User: Which surface of this bacterial VOC domain-containing protein does the minibinder cover?

Target: MIDHITLHVSNAERSIAFYTKALSPLGYIPKAHHEPTIGFGVDDGTPRSDFYISPMDDPAQQPIPTHIAFRATNEQAVRDFYEAAITAGGMDNGRPGPRAYHSGYYAAFVLDPDGNNIEAVTDWSHTSQS

Starting binder: SKYAYLEVSFSDENGNVTLTLRAYRDPDNGGKFKIVPVDSDDPKDVSQEELDEAVEIMKSLIQPQ

In silico complex, binder last:
């Protein structure tokens, strides 16, 4: 299974500021501080981080466009993610709403500062298992 | 890594990290991306099936080429 993901970004300060705001409605906080790398994880009283932001080695290189989906506890968290991400400077890539992928699927999509497609999602599994 | 743009670390059912993959653009191949295993001077013994599955998961995170 995936243990953690590290995303290399063109401007670490800009992306850390973006993700700090955008992921907050999903219960994420910065937890691991290995300058210039920052690790994010759920605020659960542990040191565990599963999403890291690190600078690119060569800023002239193009990033690889990446799609990452984060779990949201409910539809309101999806909407709050979207608003926080847009306010933090993200670009709309799919307004909060239901999707026909499977039962109860409700999601929003925002492009981060490098054009990565960031999704927050809840579905039947989140509403029935909480 | 000098060229790493996306890294994904994979764990077993006990929470031990067993594989890390890096995706980067290869300047020697027209800027196409390449996925390679990393973080081992002594490679972990993962099966070819486990490696192939991890590579497919990694590819699913990368938007259209």

Model: It covers the target's first strand, M1 to H8, and a neighbouring stretch from M56 to H67. The binder's first strand pairs with the target's through backbone hydrogen bonds, while its helix and the following loop meet target I2 and I64 to H67. All structures and binding effects here are computational predictions, with no experimental measurements behind them.

User: What does the binder mutant S9K/S11N do?

Model: Both serines lie in the pairing strand: S9 hydrogen-bonds to target H4, and S11 rests against target D3. The mutant is expected to hurt. N11 gains a hydrogen bond to D3, but K9 loses the side-chain bond to H4, and pairing at target H8 loosens. Either mutation could be responsible.

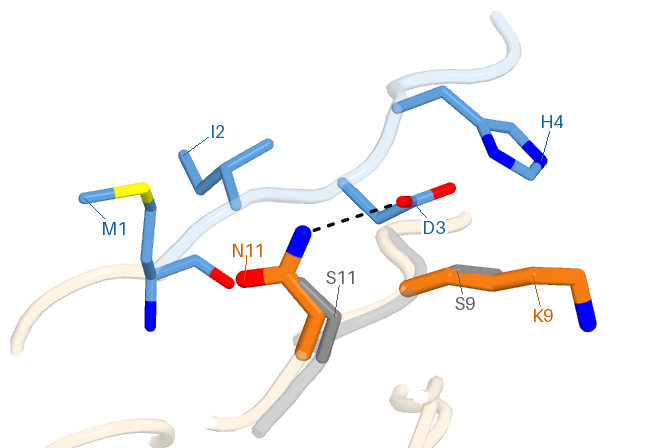
S9K/S11N beside target M1, I2, D3 and H4, with old side chains gray, new ones orange and target residues blue. Each close-up shows one of several predicted models, with close polar atoms joined by dashes; the description keeps to bonds found in a majority of the models.

User: What about S11L?

Model: Besides touching target D3, the original serine pairs with the backbone of target M1. Leucine is expected to hurt. It adds packing on M1, but a greasy side chain probably suits the charged D3 poorly. Binder Y5 also loses contact with target Q61.

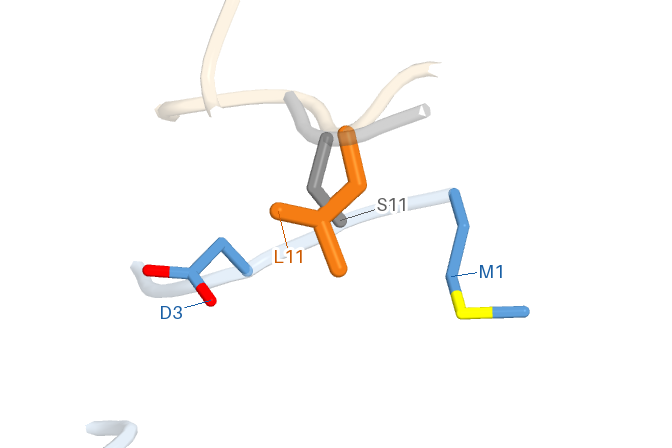
S11L with target M1 and D3.

User: And S9A?

Model: This removes the hydroxyl that bonds to target H4, and is expected to make little difference. Alanine still packs on H4 and pairs with the backbone of target D3 and H4, so the hydroxyl appears dispensable.

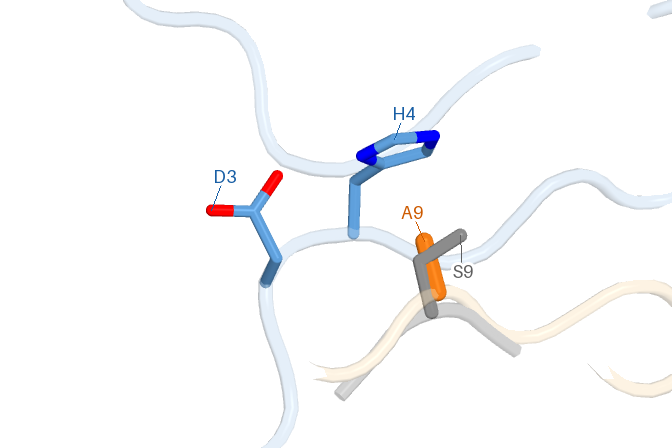
S9A with target D3 and H4.

User: How does Y5L fare?

Model: Binder Y5 pairs with target H8, packs against target M56, Q61, P63 and I64, and hydrogen-bonds to Q61. The mutation is expected to help, and this becomes the best design so far. Leucine gives up the bond to Q61 but keeps the pairing and packing. A smaller aliphatic side chain may fit this largely nonpolar patch more comfortably.

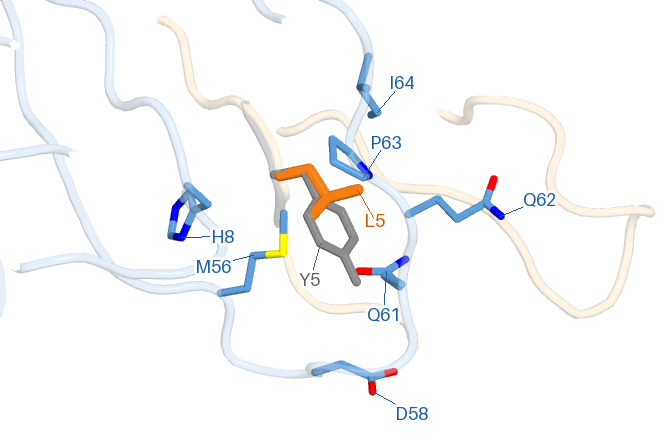
Y5L among target H8, M56, Q61, P63 and I64.

User: With Y5L carried forward, what does L61N do?

Model: Binder L61, in the helix, makes a backbone hydrogen bond with target H67. Asparagine is expected to hurt badly, although it keeps that bond and adds another to H67's backbone. The contacts don't explain the loss; perhaps a short polar side chain supports the helix or its nonpolar surroundings poorly.

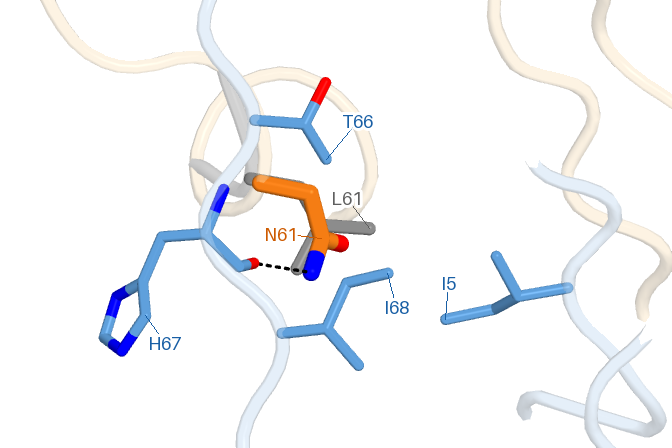
L61N near target I5, T66 and H67.

User: What about A4P/Q63F?

Model: Both are binder loop positions. A4 only grazes target H8, while Q63 bonds to target P65 through its backbone and packs on P65 and target H67. No real change is expected. P4 stays peripheral, and F63 extends its packing to target T66 and N117, but the wider contact brings the pair no net gain.

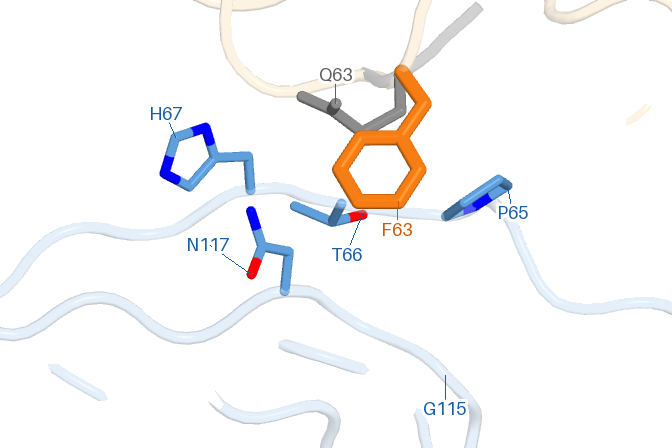
Q63F with target P65, T66, H67 and N117.

User: And Y24K/I57F?

Model: Binder Y24, in the second strand, just brushes target I64, and I57, in the helix, packs on target I2. The pair is expected to be about neutral. K24 remains marginal and F57 still meets I2, while binder V8 loses its contact there, so one hydrophobic contact may be displacing another.

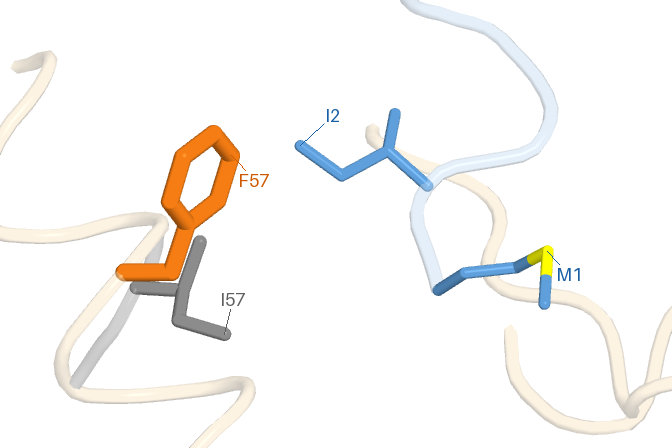
I57F beside target M1 and I2.

User: What happens with L5I/E7Q?

Model: Binder L5 sits against target M56, Q61, P63 and I64, and E7 pairs with the backbone of target T6. This mutant is expected to hurt a great deal. Backbone pairing survives, but isoleucine no longer reaches M56 or Q61. Branching nearer the backbone may fit poorly, though losing E7's charge could also matter.

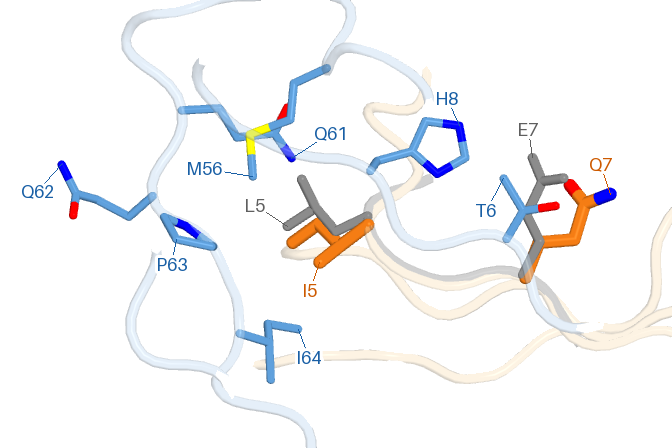
L5I/E7Q with target T6, H8, M56, Q61, P63 and I64.

User: How about L6A/F33Y?

Model: Binder L6 packs on target T66, and F33, in the third strand, on target I64. Together the mutations are expected to hurt severely. Y33 still meets I64, whereas A6 makes only glancing contact with target T6, L7, H8 and T66. A gap left by the leucine is plausible, but the tyrosine's added hydroxyl may share the blame.

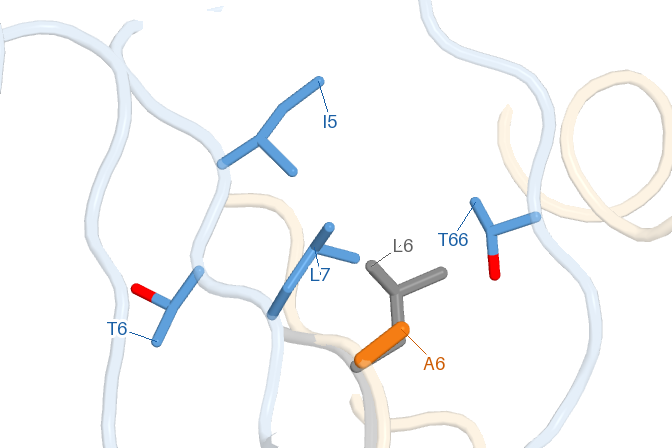
L6A near target I5, T6, L7 and T66.

User: What does L61T do?

Model: It replaces the helix leucine whose backbone bonds to target H67, and is expected to hurt greatly. That bond persists, so the cause probably lies in the side chain: threonine is short and polar like asparagine, and its branching also disfavors helices.

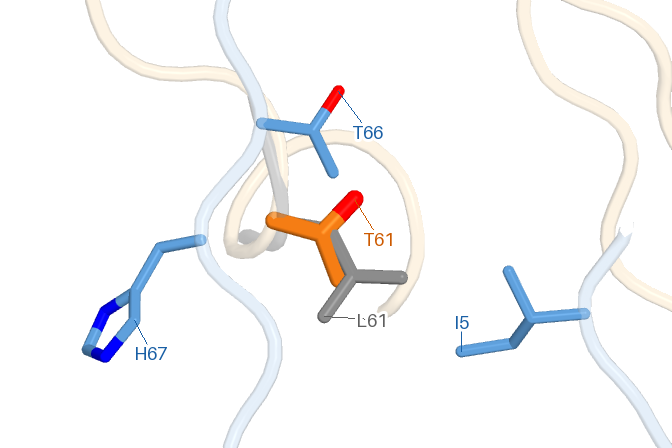
L61T near target I5, T66 and H67.

User: And L61M?

Model: Swapping that same leucine beside target H67 for methionine is expected to leave binding about level. M61 keeps the backbone bond and packs on target I5 and T66. Taken together, the variants suggest this position needs a sizeable, nonpolar, helix-friendly side chain. Leucine stays.

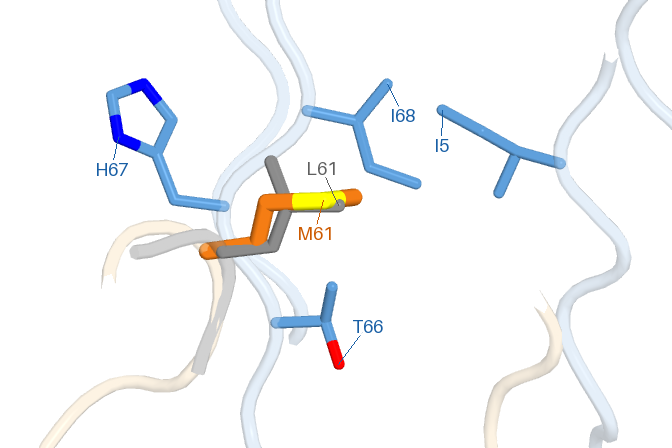
L61M near target I5, T66 and H67.

User: What about S11W?

Model: Binder S11 pairs with target M1 and lies against target D3. Tryptophan is expected to hurt, despite packing on both and hydrogen-bonding to the backbone of target I2. As with leucine, hydrophobic bulk may be a poor neighbour for D3. Binder F33 also loses its packing on target I64.

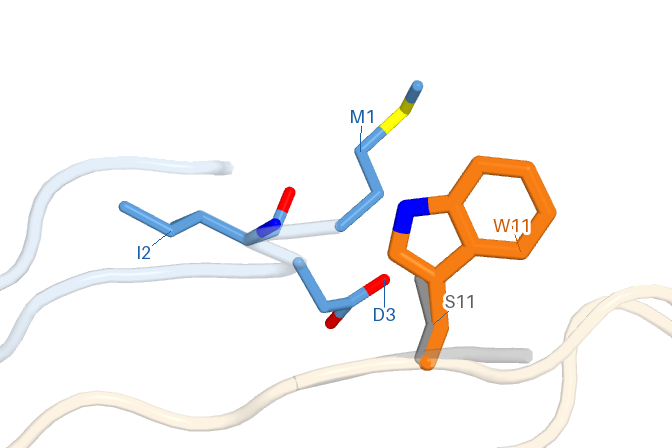
S11W with target M1, I2 and D3.

User: How does L5M/Q63Y fare?

Model: Binder L5 occupies the patch around target M56 and I64, and Q63 holds target P65 and H67. The combination is expected to hurt. Methionine retains leucine's contacts, but Y63 loses the backbone bond to P65 and scarcely meets either residue. That looser loop is a possible cause, though neither mutation is seen alone.

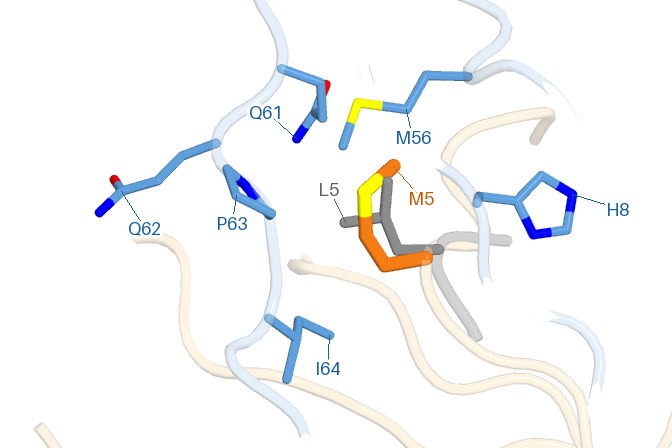
L5M among target H8, M56, Q61, P63 and I64.

User: And L5W/R25K?

Model: Binder L5 packs on target M56, Q61, P63 and I64, while R25, in the second strand, hydrogen-bonds to the backbone of target Q62 and P63. These mutations are expected to hurt. W5 loses Q61 but bonds to target T66 and the I64 backbone, and K25 loses arginine's bonds. The large ring may crowd the patch, or lysine may anchor the target loop less well.

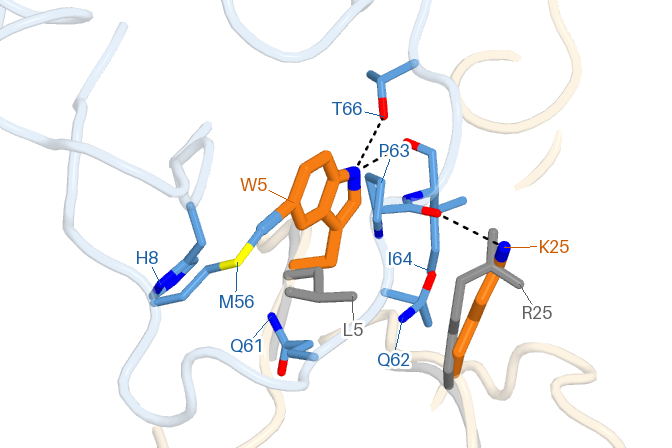
L5W/R25K with target M56, Q61, Q62, P63, I64 and T66.

User: What does S11R/F33I do?

Model: Binder S11 touches target D3, and F33 packs on target I64. The pair is expected to help, and joins Y5L in the best design so far. I33 keeps the I64 contact. R11 packs on target M1, bonds to the backbone of target I2 and forms a salt bridge with D3. Tryptophan makes similar contacts apart from the salt bridge, so charge pairing is a likely reason, but F33I may contribute too.

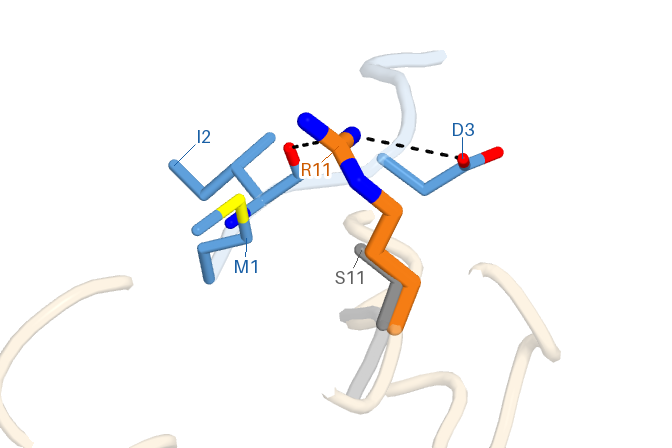
S11R with target M1, I2 and D3.

User: What about I62V on that background?

Model: Binder I62, in the loop after the helix, packs on target I64. Shortening it is expected to hurt. Valine still touches I64, but neighbouring binder Q63 loses its packing on target P65 and H67, suggesting that isoleucine's extra bulk helps position the loop.

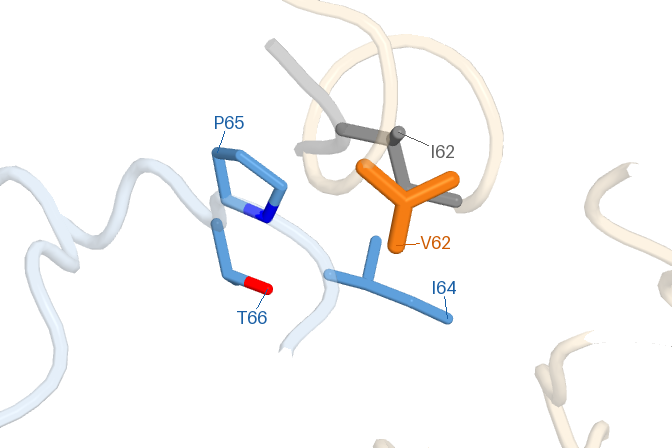
I62V near target I64, P65 and T66.

User: Which design is best overall?

Model: It is Y5L/S11R/F33I, predicted to bind far better than the start, with a confidently modelled interface.

Final binder: SKYALLEVSFRDENGNVTLTLRAYRDPDNGGKIKIVPVDSDDPKDVSQEELDEAVEIMKSLIQPQ

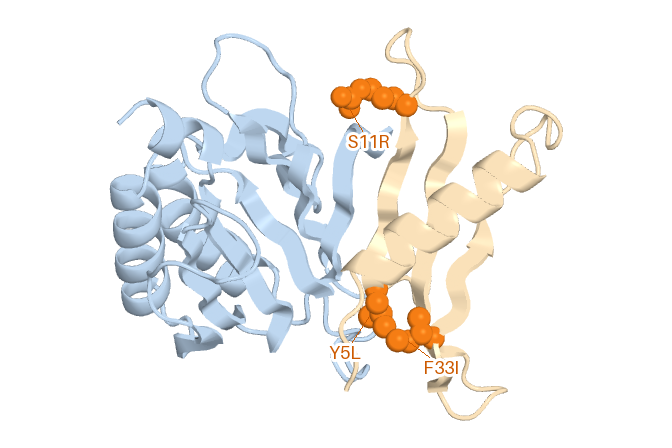
The final complex, with the target pale blue, the binder pale orange and side chains that differ from the start as orange spheres.

User: So what does this target want from a binder?

Model: The predictions favor a strand, binder positions 5 to 11, paired along target M1 to H8, with nonpolar V8 and F10 against target I2. They favor leucine at binder position 5 for the patch around target M56 and I64. Arginine at 11, facing target D3, is favored in combination with isoleucine at 33, whereas leucine or tryptophan at 11 is best avoided. Position 9 accepts serine or alanine.

Near target I64 to H67, the predictions favor leucine or methionine at binder position 61, avoiding short polar residues, and isoleucine over valine at 62. Keeping binder L6, E7 and R25 is prudent, though the evidence for each comes from double mutants. Extra contacts alone are a poor guide: several mutants add hydrogen bonds or packing and are still expected to hurt.